# Reading replacements in a minibinder against an SHS2 domain

The surface this binder covers is a set of strands and the loops beside them, on an SHS2 domain-containing protein from Chloroflexota. The binder, a 71-residue minibinder, lays its second and third helices across it.

Target sequence: MSKRSTLTSIDVGTTKICTTTADVSDGGDVRVTGVGVTPSRGLHKGLVVNINEAKEAIRESVRKAEQASDFKVESAYVGVTGSPKPTEISLVSW

Starting binder: MKAFKKKLRKMSIEEVQQELKKALQANLVIIQKAQNNGATKEILKQYIIVMQKKEAILDVLEEKEAAAASQ

Folding the sequences together gives this model.
Amino acid sequence: MSKRSTLTSIDVGTTKICTTTADVSDGGDVRVTGVGVTPSRGLHKGLVVNINEAKEAIRESVRKAEQASDFKVESAYVGVTGSPKPTEISLVSW
Amino acid sequence: MKAFKKKLRKMSIEEVQQELKKALQANLVIIQKAQNNGATKEILKQYIIVMQKKEAILDVLEEKEAAAASQ
């Protein structure tokens, strides 16, 4: 039985936050299932200056991607402009 | 990214939307590689480049959609 998995990316950019959901097949094929884009808030020149505004903007981006994909996002890899690597986070308690 | 944005601005909205789809897929493939092989310096460098391209594409798409709405 083939095992299919999901992958979610949250890219926190200078002007926009982009959440993308996708299905990943056993063969490694990635199919985008949903995208949510919101204006960035709580950031100044790549630095978090208001954590609550940043978290709210991320939640909005995630909700849009969930609506587009009809899939509940429980975890995601988050990349921030100016950060050297993406970090996996759990969204269950958000 | 100035040259990349200039190229995108010459494209139709539909062509820019295809560039977005490609960039979103590439970004996720890079994250998958990081999960499977570890986040090497080269993988992280590629991730940053694609993330910057994605933002440029979204900026240009927003410009084109605003221009279309004003007509």

Every structure and binding outcome here is a computed prediction, with no measurement behind it. Each trial makes one or more replacements in the reference, the best binder so far, and is compared with it.

## I43->V

Is the I43->V variant predicted to bind more strongly than the reference? No, about equally. Neither side chain at this helix 3 position keeps in touch with the target, so the lost methyl group probably matters little.

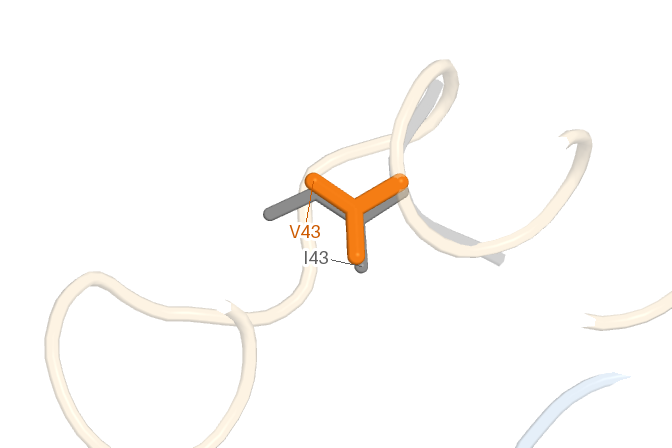
I43->V, with no target residue near enough to draw; close-ups show the old side chain gray, the new orange and target residues blue. In every panel, a dashed line is a polar contact in that particular model; only those that persist from model to model count as bonds in the text.

## L28->F and Q35->L

Do L28->F and Q35->L tend to improve or spoil predicted binding? They seem to do neither. In helix 2, L28 rests against the target's L7, T20 and V30, while Q35 hydrogen-bonds to its Y77. Leucine cannot make that bond, but the variant's pose is too uncertain to interpret.

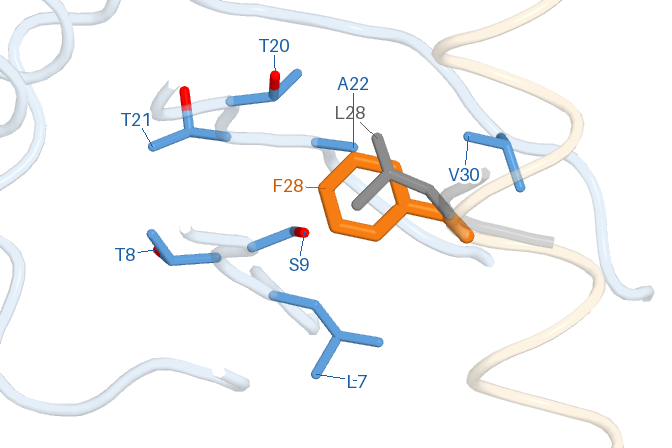
L28->F beside target L7, T20, A22 and V30.

## K7->M

What is the computed verdict on K7->M: tighter, looser or the same? The same. This helix 1 position has no lasting hold on the target as either lysine or methionine.

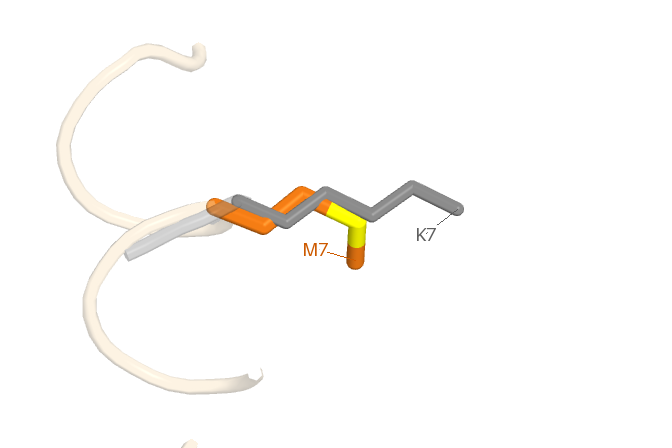
K7->M, with no target residue close enough to show.

## L28->I

Does L28->I weaken or strengthen modelled binding? It strengthens it. Isoleucine still meets the target's L7 and V30 but trades T20 for A22. Nearby, the binder's L24 gains target V32, and its Q32 gains target V24. Branching closer to the backbone may seat the helix better on this hydrophobic patch. I28 joins the reference.

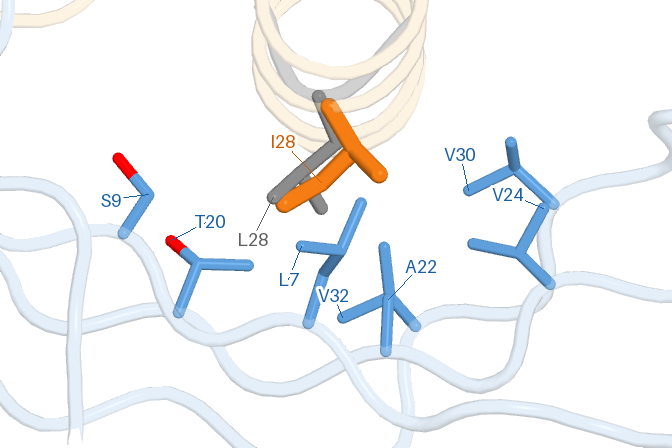
L28->I among target L7, T20, A22, V24 and V30.

## N27->R, I28->F and E55->W

With N27->R, I28->F and E55->W, does the binder retain less predicted affinity? No, about the same. R27 swaps a hydrogen bond to target S9 for a salt bridge to target D11, and F28 spreads over more of the strands. In helix 3, W55 gives up glutamate's hydrogen bonds to the target's T14–K16 stretch and lies against D11, V12, G13, K16 and C18. Gains and losses may cancel, and none of the three is kept.

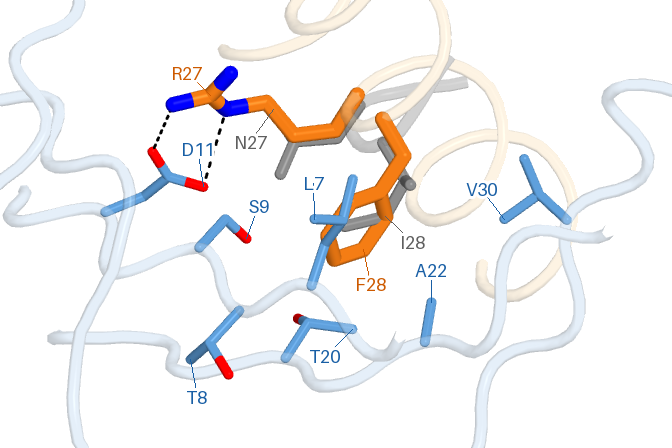
I28->F and N27->R near target L7, S9, D11, T20 and V30.

## E55->N

Which way does E55->N move predicted binding? Downward. E55 hydrogen-bonds to the target backbone from T14 to K16 and to the T15 side chain. Asparagine only grazes target D11, and the binder's D59 also loses its bond to T15. The shorter, neutral side chain probably cannot reach and hold this loop.

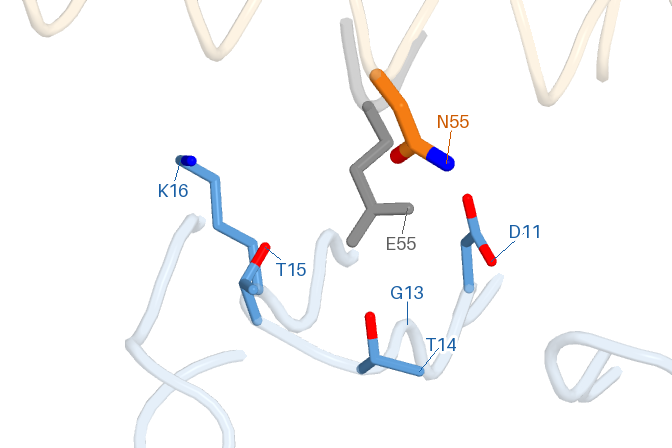
E55->N beside target D11, G13, T14, T15 and K16.

## L58->A

Is L58->A expected to make a stronger binder? No, a weaker one. L58, in helix 3, covers the target's K16, C18 and V37. Alanine plausibly leaves that space unfilled, though no reliable pose confirms it.

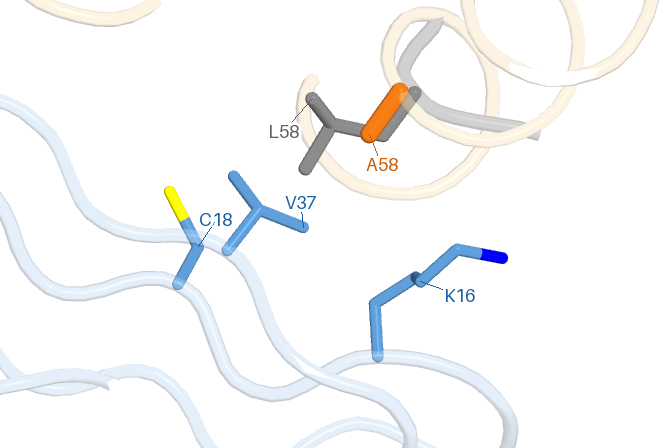
L58->A facing target K16, C18 and V37.

## I28->Y

Does I28->Y tend to improve or spoil modelled binding? It spoils it badly. Isoleucine nestles among target L7, A22 and V30, whereas the tyrosine variant cannot be placed with confidence. Phenylalanine was tolerated alongside other replacements, so the hydroxyl, polar and adding length, is a likelier culprit than the ring alone.

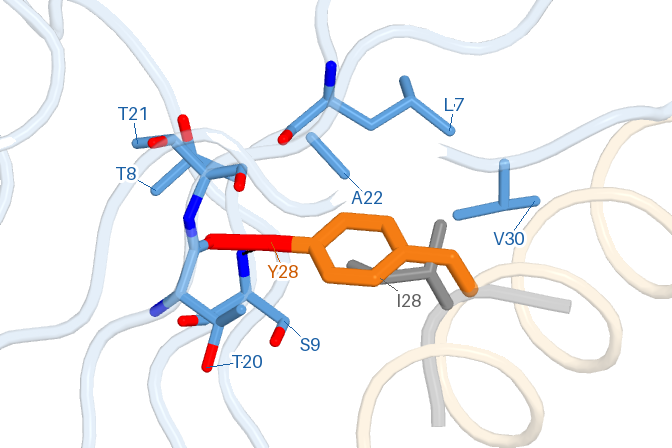
I28->Y near target L7, T20, A22 and V30.

## L44->Q

Is predicted binding tighter, looser or the same with L44->Q? Tighter. Early in helix 3, leucine touches the target's P84 and K85, while glutamine touches only P84. The binder's Y47 gains P84, and its N27 takes over from Y47 in hydrogen-bonding to target D11. A polar residue may suit this loop edge, though the contacts offer no clear explanation. Q44 is carried forward.

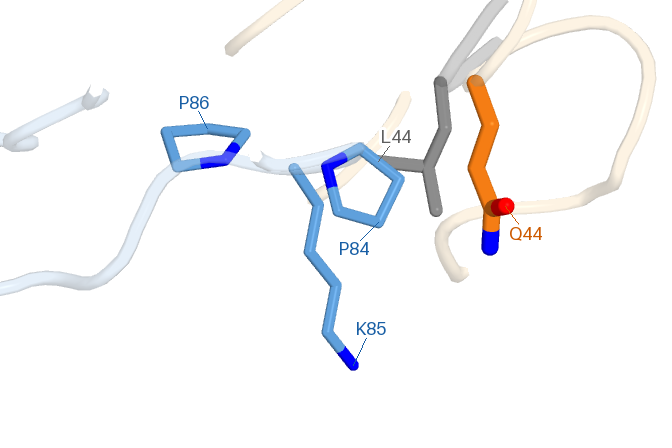
L44->Q beside target P84, K85 and P86.

## L58->I and D59->M

Do L58->I and D59->M weaken or strengthen computed binding? They weaken it. Isoleucine keeps target C18 and reaches V37 but leaves K16. One residue along, methionine forfeits aspartate's salt bridge to K16 and finds no lasting partner. Releasing that lysine may be the cost, but either replacement could be responsible.

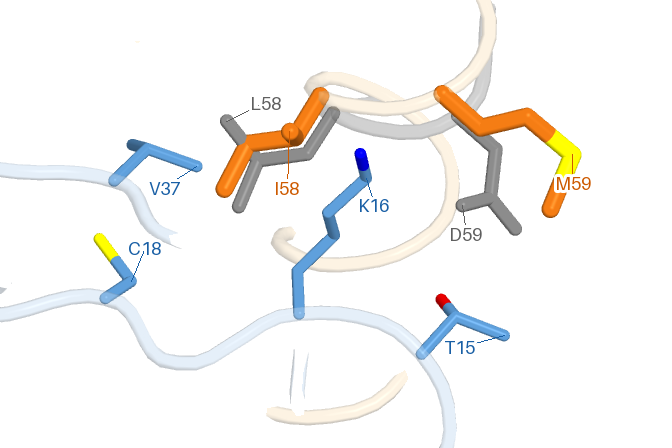
L58->I and D59->M near target T15, K16, C18 and V37.

## L24->H and L58->W

Do L24->H and L58->W leave the binder with less predicted affinity? Yes, far less. L24, in helix 2, lies on target T20 and V35, and L58 on target K16 and C18. A polar ring at one site and a bulky ring at the other could each disturb the fit; with no dependable pose, that remains a guess.

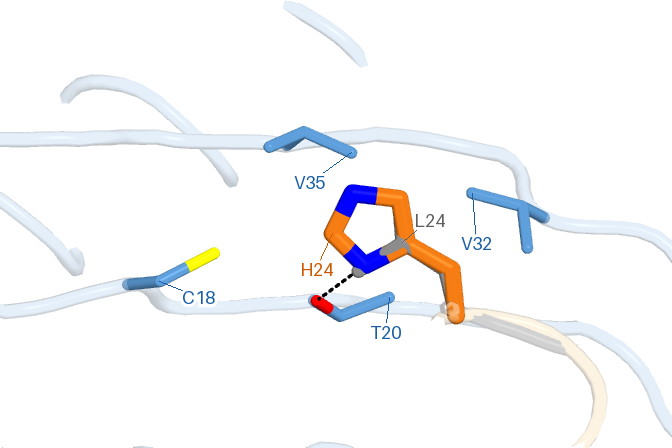
L24->H beside target C18, T20, V32 and V35.

## N37->E

In which direction does N37->E shift modelled binding? In neither. This helix 2 position stays clear of the target with either residue. The binder's E55 and D59 regain hydrogen bonds to target T15, without evident benefit.

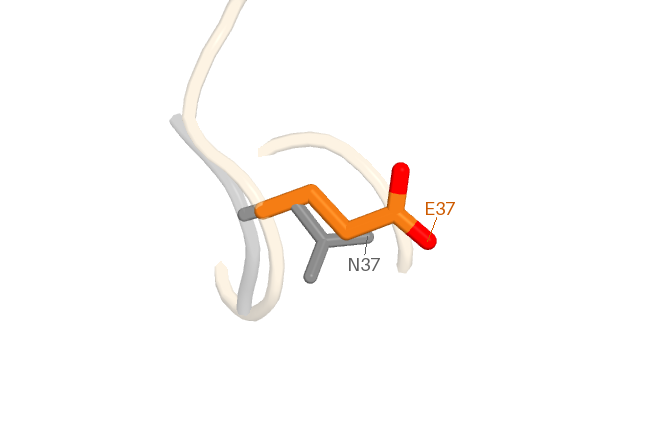
N37->E, with no target residue within drawing distance.

## Q32->L

Is the Q32->L variant a stronger binder in the prediction? No, it is equivalent. Glutamine at this helix 2 position already leans on target V24, and leucine adds L7. The hydrophobic match looks reasonable, yet the added contact brings no clear gain, and Q32 stays.

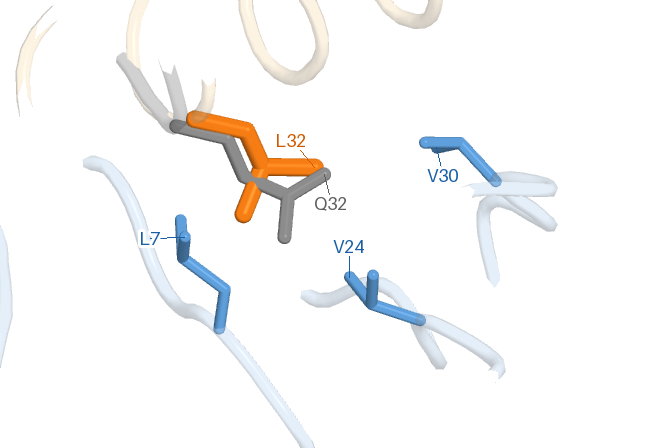
Q32->L beside target L7, V24 and V30.

## K21->M, Q25->R and K54->E

Do K21->M, Q25->R and K54->E tend to improve or spoil predicted binding? They improve it. In helix 2, M21 reaches target V32, where lysine had no regular partner. R25 stays against target V30 but loses glutamine's hydrogen bond to its backbone. In helix 3, E54 turns a salt bridge with target D11 into a close approach of like charges.

That looks unfavorable, so new nonpolar contacts may be compensating: besides M21, the binder's M51 and L58 regain target V80 and V37. No single replacement can be credited, and all three enter the reference.

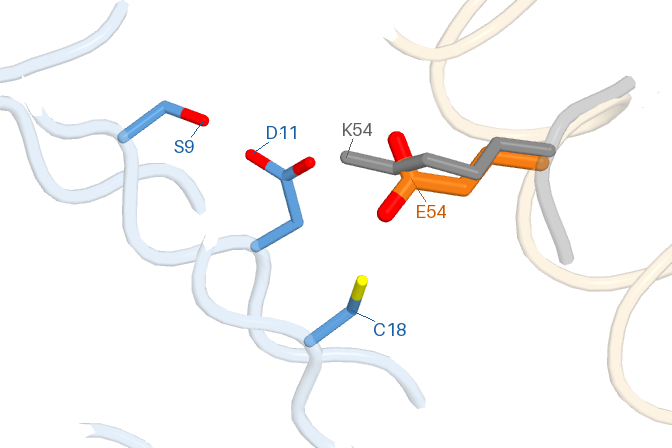
K54->E near target S9, D11 and C18.

## E55->L

How does the model judge E55->L: tighter, looser or the same? Much looser. Glutamate's hydrogen bonds to the target backbone at T14 and T15 disappear, and leucine merely brushes D11, G13, K16 and T81. Like asparagine, it seems to offer neither those bonds nor the broad surface that may have let tryptophan compensate.

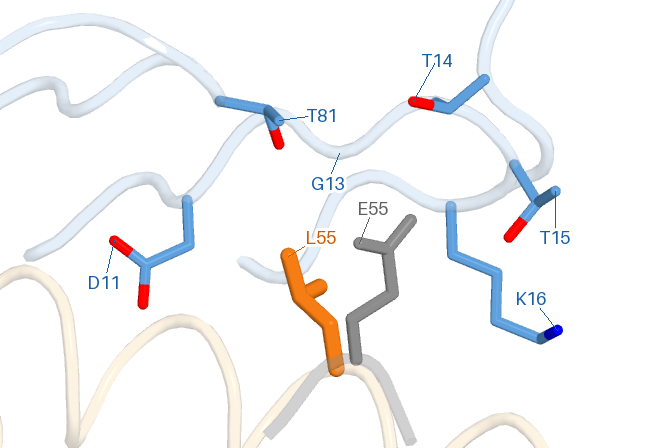
E55->L near target G13, T14, T15, K16 and T81.

## Q32->L and A39->F

Do Q32->L and A39->F weaken or strengthen expected binding? They strengthen it. L32 touches target L7 and V24, as glutamine does in the current reference. In the loop between helices 2 and 3, F39 extends alanine's contact with target K85 to P86, and aromatic rings often sit well against proline. Q32->L alone was neutral, which points toward F39, although that trial used an earlier reference. Both are kept.

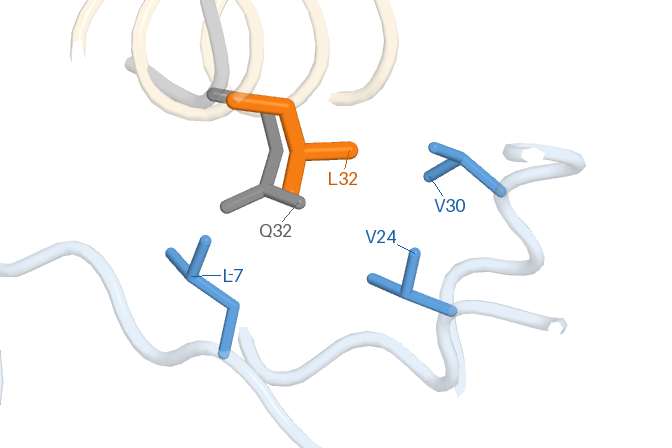
Q32->L among target L7, V24 and V30.

## R25->F and E62->W

Does the variant with R25->F and E62->W retain less computed affinity? Yes, it does. F25 meets target V30 as arginine did. Near the end of helix 3, W62 still touches target K16 but cannot form glutamate's salt bridge. The binder's I28 and V29 also slip off target L7 and V30, respectively. The lost charge pair is a plausible cause, though it is not tested alone.

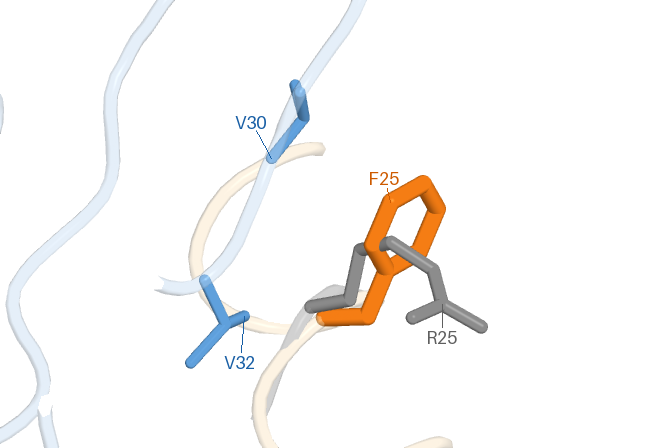
R25->F beside target V30 and V32.

## I28->Y, Q35->F and M51->K

Where do I28->Y, Q35->F and M51->K send predicted binding? Sharply downward. Y28 hydrogen-bonds to the target backbone at L7, S9 and T20, while F35 abandons target Y77. In helix 3, K51 bonds to the backbone of target G79 but gives up methionine's contact with V80 and T81. Tyrosine was already very costly alone, so the other two replacements cannot be judged separately.

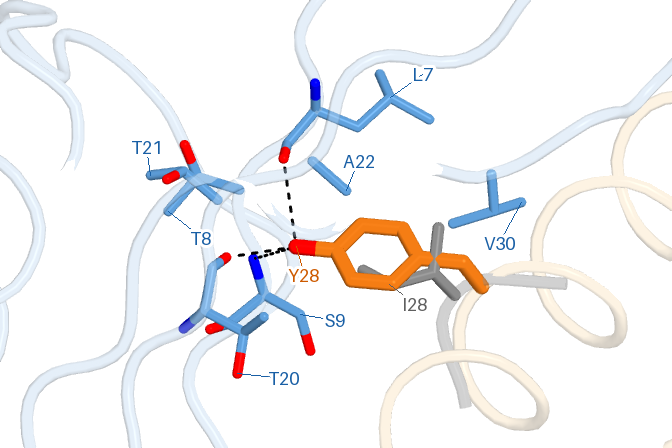
I28->Y among target L7, S9, T20, A22 and V30.

## What the target wants from a binder

The best design carries K21->M, Q25->R, L28->I, Q32->L, A39->F, L44->Q and K54->E. It is predicted to bind far better than the start, with a confidently modelled interface.

Final binder: MKAFKKKLRKMSIEEVQQELMKALRANIVIILKAQNNGFTKEIQKQYIIVMQKEEAILDVLEEKEAAAASQ

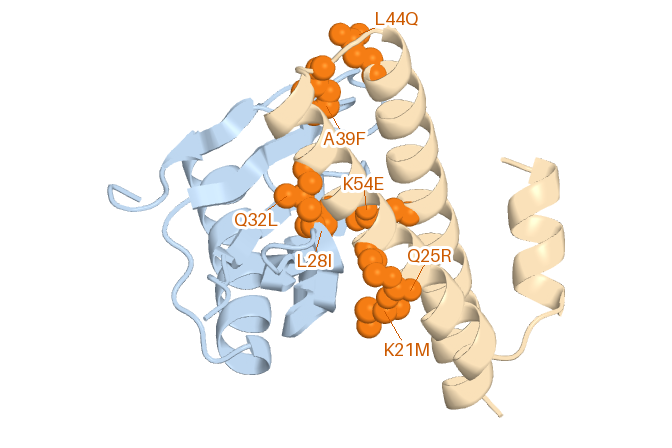
The final complex, with the target pale blue, the binder pale orange and side chains that differ from the start as orange spheres.

Along helix 2, the predictions favor nonpolar side chains facing the target's strands. The clearest preference is isoleucine at binder position 28, against target L7, T20, A22 and V30. M21, L24 and L32 extend that surface, while N27 and Q35 supply hydrogen bonds to target D11 and Y77.

At the target's P84–P86 loop, they favor glutamine over leucine at binder position 44 and probably an aromatic ring at 39, with the untested Y47 alongside.

Along helix 3, they favor glutamate at 55 for the target's T14 loop and leucine at 58 beside its K16 and V37. More tentatively, they support keeping M51 against target V80 and T81, and acidic residues at 59 and 62 near target K16. E54 belongs to a successful combination, which does not show that an acid beside target D11 helps.

The replacements to avoid, on these predictions, are tyrosine at 28, asparagine or leucine at 55, alanine at 58, and histidine at 24 paired with tryptophan at 58. Those tried away from the interface, at 7, 37 and 43, make little computed difference.